User: A lone tryptophan sits in the site of interest on KmtR, an HTH-type transcriptional regulator from Actinomycetota. I have a 72-residue minibinder for this target.

Target sequence: MHEDTKKCTLNADSQYADFAAEVFSLLADATRVRIILALRAGEKSVGELAEAVGKSPTAVSQHLAKLRWGRIVEPRQDGNRVYYRLIDEHARELVTHAVFQAEHVVNGVPRHHRTGEGTYTTDTGAATGQQDD

Starting binder: LQMMIDYYRRQIAEAERIMASARAALANLAQQEDGAEVREDRQGLEDALGDERSIKEHYQRLLARALRIQAQ

Model: The structures and binding effects I describe are model predictions, so experiments might show something different. Every replacement is in the binder, and each trial is compared with the best design so far, the working design.

User: What do G to S at position 44 and A to L at position 48 do to binding?

Model: Predicted binding becomes far stronger, and this becomes the working design. The starting binder has no reliable placement on the target. Now, on its second helix, S44 rests against target V82 and L48 against target P75 and V82. Leucine plausibly covers this nonpolar patch better than alanine, though this trial cannot divide the credit.

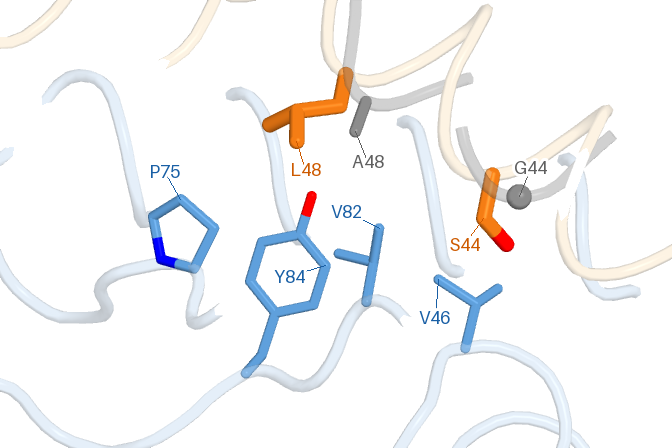
Binder G to S at position 44 and A to L at position 48, old side chains gray and new ones orange, with target V46, P75, V82 and Y84 in blue. Here and below, any dashes link polar atoms that lie close in one sampled model; the discussion ignores those that don't recur across predictions.

User: Does D to T at position 41 strengthen or weaken the complex?

Model: It greatly weakens the modelled complex, so D41 stays. The aspartate lies against target N80 and forms a salt bridge with target R81. Threonine lacks the charge for that bridge, which may be why the binder no longer docks convincingly.

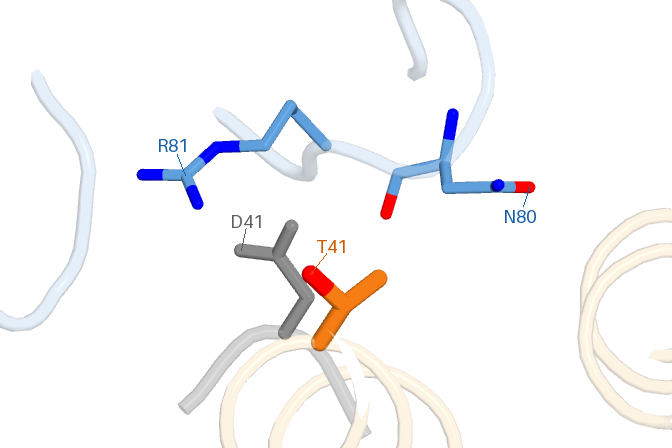
D to T at position 41, with target N80 and R81.

User: Is M to N at position 4 with A to L at position 25 a downgrade?

Model: Yes, a large predicted downgrade, and neither is kept. On the binder's first helix, M4 only grazes target F19, and A25 target Q77, G79 and N80. The variant has no dependable placement, which such light contacts do not readily explain.

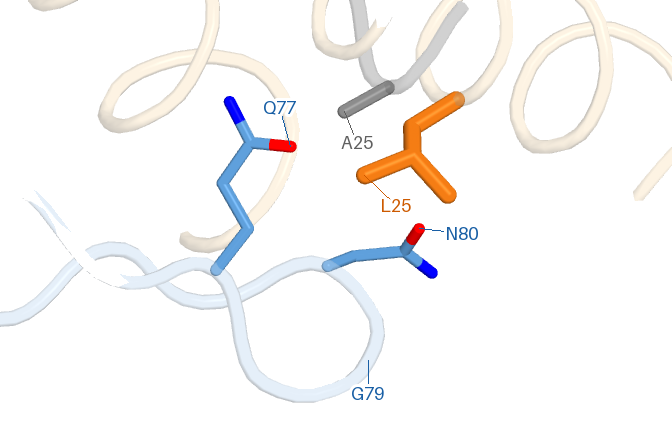
A to L at position 25, with target Q77, G79 and N80.

User: If built, would A to Q at position 25 beat the working design?

Model: Probably not; it is predicted to fall short, so A25 stays. Glutamine presses on target G79. The backbone hydrogen bond with target Q77 shifts from binder S21 to I18, and binder D47 loses its bond to target S61. A longer side chain may nudge the binder away from this target loop.

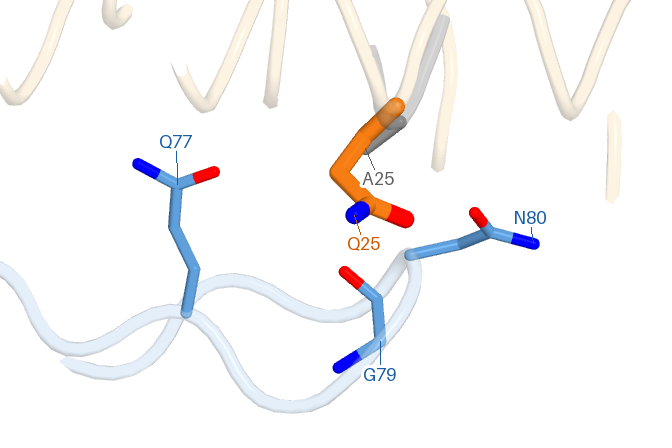
A to Q at position 25, with target Q77, G79 and N80.

User: What follows from M to E at position 3 and Y to F at position 7?

Model: Computed binding is essentially unchanged, and neither is kept. Binder M3 brushes target Y16, while E3 brushes target Q15 too. Binder F7 sits more firmly on target R71 than tyrosine does, but binder D47 loses its hydrogen bond to target S61.

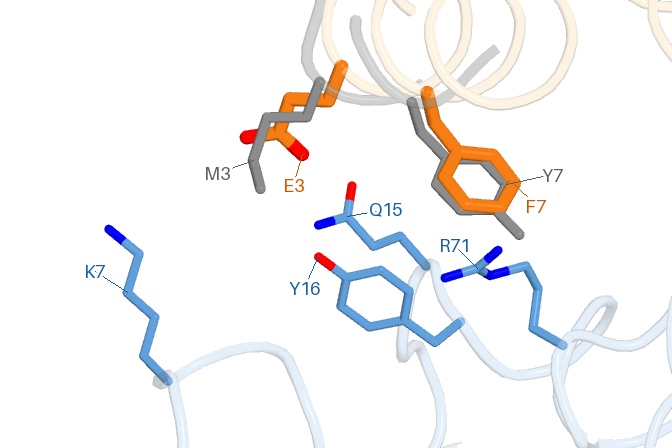
M to E at position 3 and Y to F at position 7, with target Q15, Y16 and R71.

User: Does M to A at position 3 tighten or loosen the complex?

Model: Neither, by prediction, so M3 stays. Alanine gives up a faint contact with target Y16, which apparently contributes little.

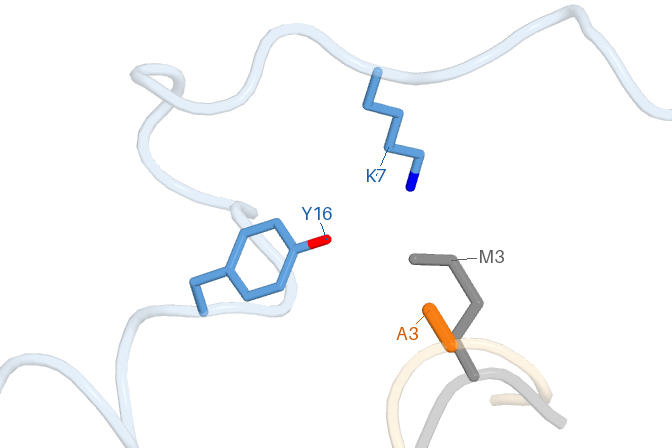
M to A at position 3, with target K7 and Y16.

User: Should L to V at position 29 with D to F at position 41 count as a downgrade?

Model: Yes, predicted binding is weaker, and both are dropped. Binder V29 loses leucine's contact with target N80. Binder F41 spreads over target N80, R81 and V82 but cannot form the salt bridge, and backbone hydrogen bonds to target Q77 disappear. The added packing seems insufficient to cover these losses.

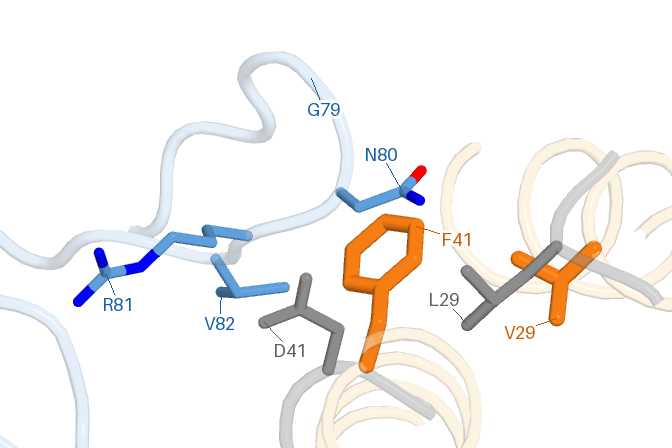
L to V at position 29 and D to F at position 41, with target N80, R81 and V82.

User: Would a binder with D to I at position 51 outdo the working design?

Model: Most likely, yes; it is predicted to bind better and becomes the working design. Aspartate touches target A65, whereas isoleucine also reaches target R68. A nonpolar side chain probably suits the alanine methyl group and the arginine's hydrocarbon stem on this target helix.

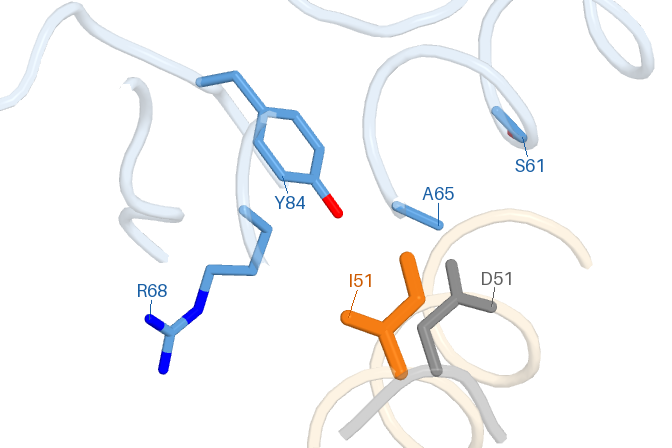
D to I at position 51, with target S61, A65, R68 and Y84.

User: How do D to L at position 41 and E to F at position 52 affect binding?

Model: Predicted binding becomes far weaker, so both acids stay. Binder D41 pairs with target R81, and binder E52 with target R68. The variant finds no reliable placement, plausibly because hydrophobic side chains can supply neither salt bridge.

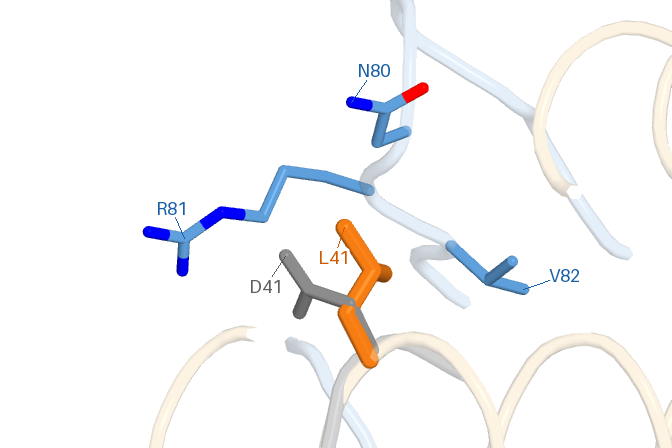
D to L at position 41, overlaid on the working design's pose, with target N80, R81 and V82.

User: Does Y to F at position 8 strengthen or weaken the complex?

Model: It does neither in the model, and Y8 stays. Tyrosine has no consistent target contact. Phenylalanine meets target F19, but this aromatic contact brings no evident benefit.

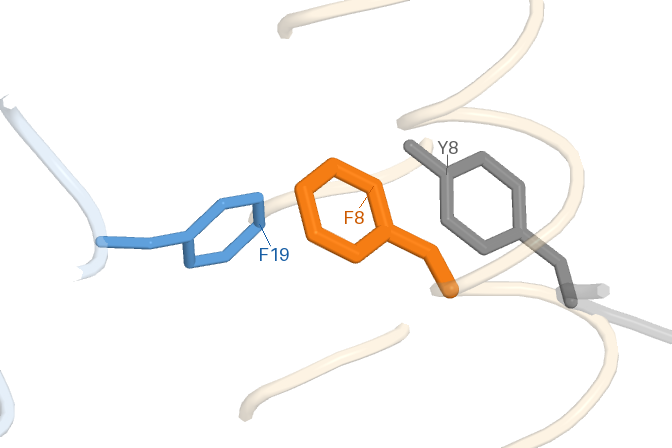
Y to F at position 8, with target F19.

User: Is N to D at position 28 with Q to M at position 32 a step down?

Model: No, it is predicted to be a lateral move, and neither is kept. Both positions, on the binder's first helix and the following loop, only skim target N80 before and after. Binder A25 gains contact with that same residue, to little effect.

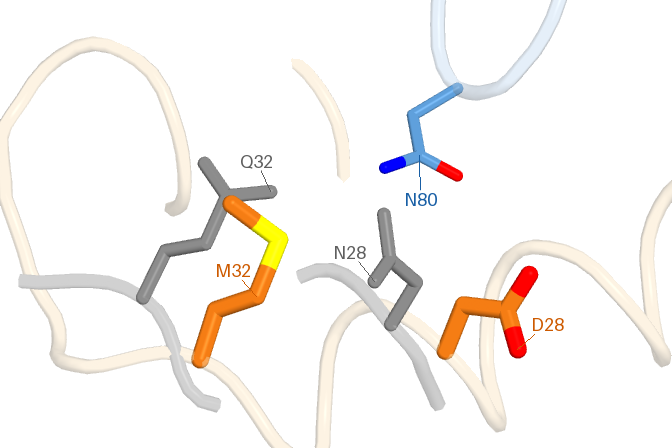
N to D at position 28 and Q to M at position 32, with target N80.

User: If built, would L to F at position 45 with L to A at position 48 bind better?

Model: Probably not; it is predicted to fall far short, so both leucines stay. Binder F45 keeps leucine's contacts with target Q77, N80 and V82 and adds R81. Binder A48 keeps target V82 but loses P75, and binder S21 and A22 lose their backbone hydrogen bonds to target Q77. Crowding at 45, a gap at 48, or both could be responsible.

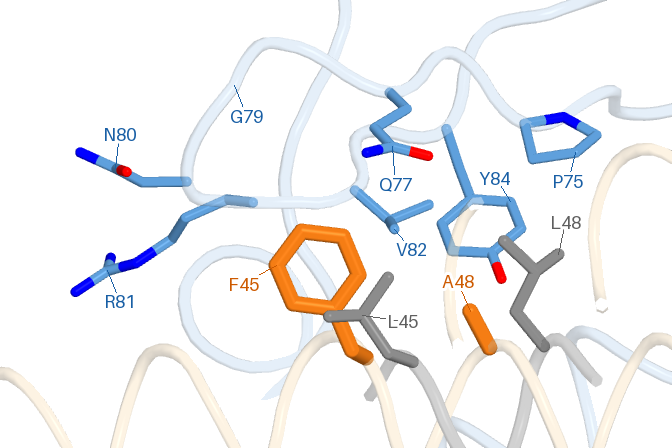
L to F at position 45 and L to A at position 48, with target P75, Q77, N80, R81 and V82.

User: What consequence do D to N at position 41 and I to R at position 51 have?

Model: Computed binding becomes much weaker, and both are dropped. Binder N41 touches target N80 but lacks the salt bridge to target R81. Binder R51 hydrogen-bonds to target S61 and Y84, yet gives up isoleucine's packing on target R68. The lost bridge and a positive charge near that arginine may both hurt.

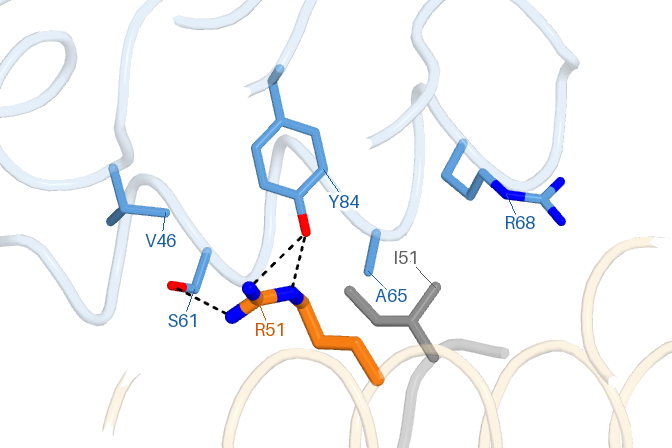
I to R at position 51, with target S61, A65, R68 and Y84.

User: Do Y to F at position 7 and S to G at position 44 strengthen or weaken the complex?

Model: They strengthen the predicted complex, and both enter the working design. Binder F7, like tyrosine, only grazes target R71, while binder Q11 now settles against it. Glycine touches target V82 more lightly than serine, perhaps letting the helix seat better, but neither replacement is isolated. Since serine proves dispensable, L48 probably explains the first trial's gain.

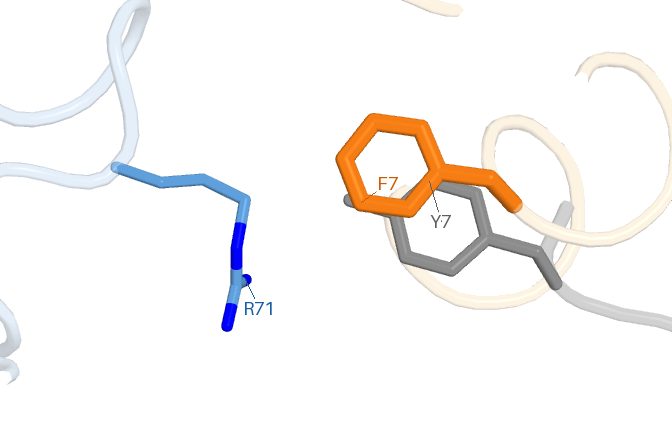
Y to F at position 7, with target R71.

User: Is L to V at position 29, on its own, a downgrade?

Model: No, predicted binding is about level, and L29 stays. Both side chains rest on target N80 here, and binder D47 gains a hydrogen bond to target S61. This suggests that F41 was the costly partner when V29 was tried earlier.

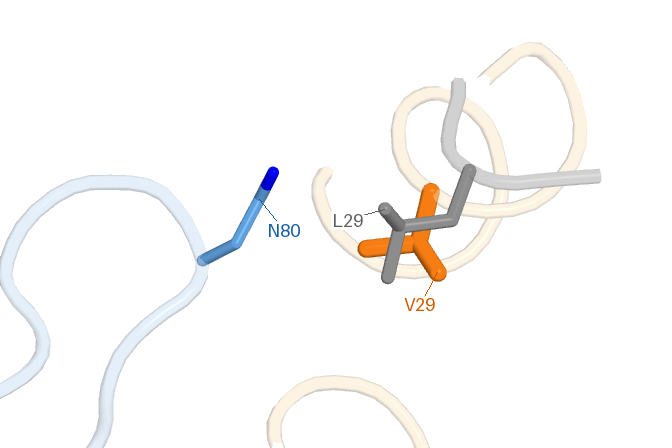
L to V at position 29, with target N80.

User: Would L to A at position 45 beat the working design?

Model: Probably not; weaker binding is expected, so L45 stays. Leucine spans target Q77, N80 and V82, whereas alanine scarcely reaches V82. Binder S54 also loses its hydrogen bond to the target's tryptophan, W69. Other binder residues pick up contacts with target Q77 and N80, apparently without making up for leucine.

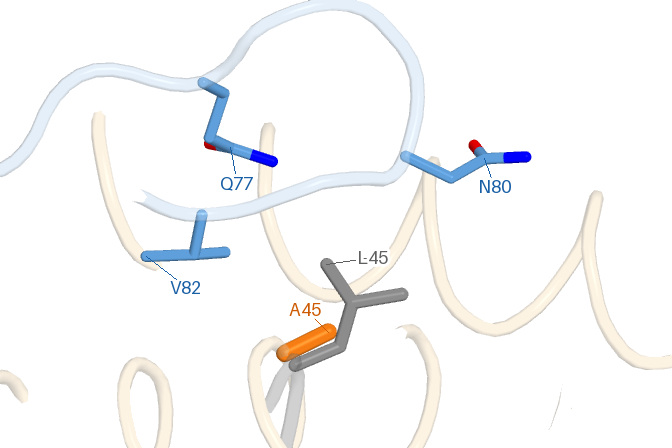
L to A at position 45, with target Q77, N80 and V82.

User: What does I to T at position 55 do to binding?

Model: Predicted binding becomes stronger, and T55 joins the working design. Isoleucine lies against target R68 and W69, threonine against R68 alone. Binder Y59 now meets target W69, binder S54 gains a backbone hydrogen bond with it, and binder I51 reaches target L64, although binder A22 loses its bond to target Q77. The smaller side chain may let its neighbours close around the tryptophan.

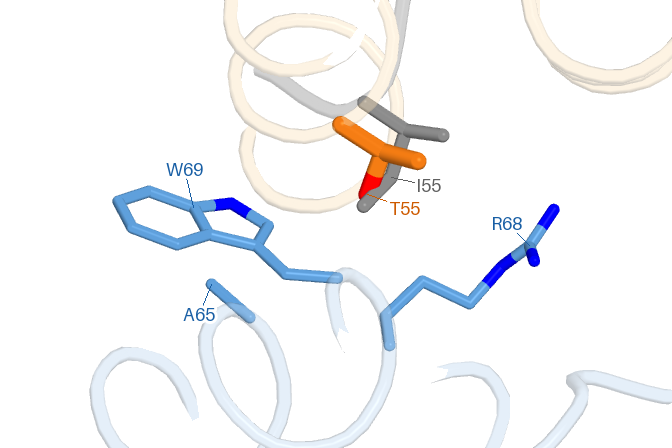
I to T at position 55, with target A65, R68 and W69.

User: Does L to V at position 45 make the complex stronger or weaker?

Model: Neither, as modelled, so L45 stays. Valine keeps contact with target N80 but loses Q77 and V82. A new hydrogen bond from binder N28 to target N80 may compensate.

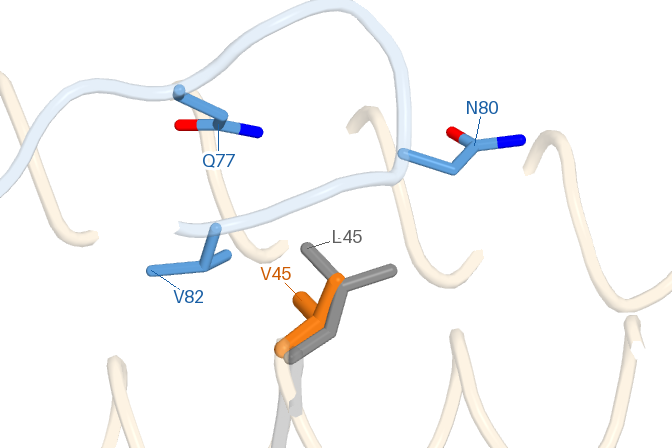
L to V at position 45, with target Q77, N80 and V82.

User: Should G to I at position 44 be considered a downgrade?

Model: Yes, a predicted downgrade, so G44 stays. Isoleucine makes fuller contact with target V82, but binder L45 loses target Q77 and V82, and binder M3 loses target Q15. Bulk here probably props the helix away from the target strand.

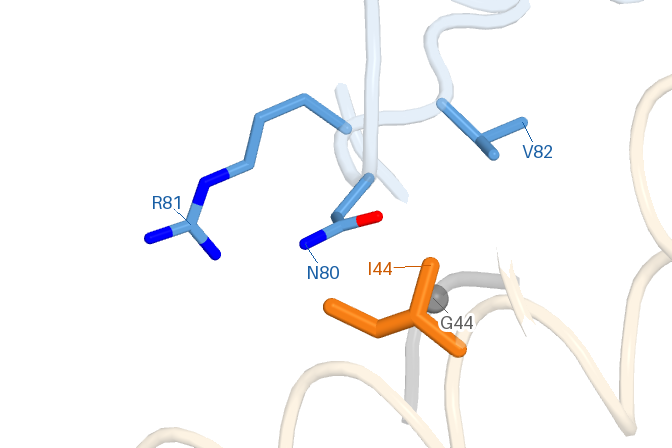
G to I at position 44, with target N80, R81 and V82.

User: Which design comes out best overall?

Model: The one with Y to F at position 7, A to L at position 48, D to I at position 51 and I to T at position 55. It is predicted to bind far better than the start, with a confidently modelled interface.

Final binder: LQMMIDFYRRQIAEAERIMASARAALANLAQQEDGAEVREDRQGLEDLLGIERSTKEHYQRLLARALRIQAQ

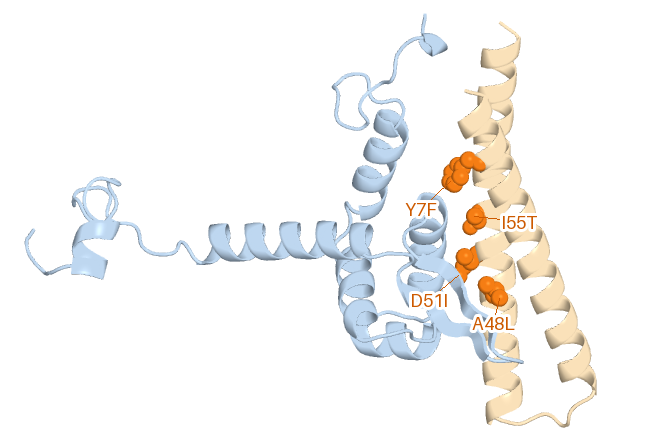
The whole final complex, target pale blue and binder pale orange, with side chains that differ from the start as orange spheres.

User: What does this target want from a binder?

Model: The predictions favor a helix with an aliphatic centre: binder L45 and L48 over the target strands around P75, Q77 and V82, and binder I51 against target L64, A65, R68 and Y84. They favor acids facing the arginines, binder D41 for target R81 and binder E52 for target R68, though only D41 is tested alone. Threonine is preferred to isoleucine at 55, with binder S54, H58 and Y59 engaging target W69. The first helix adds hydrogen bonds from binder Q11 and S21 to target R71 and Q77, respectively, and packs binder F7 against target F19.

The predictions argue against removing the charge at 41, adding bulk at 25 or 44, or shrinking 45 to alanine, and less directly against alanine at 48 or a charged residue at 51. The replacements tried at 3, 8, 28, 29 and 32 appear to matter little.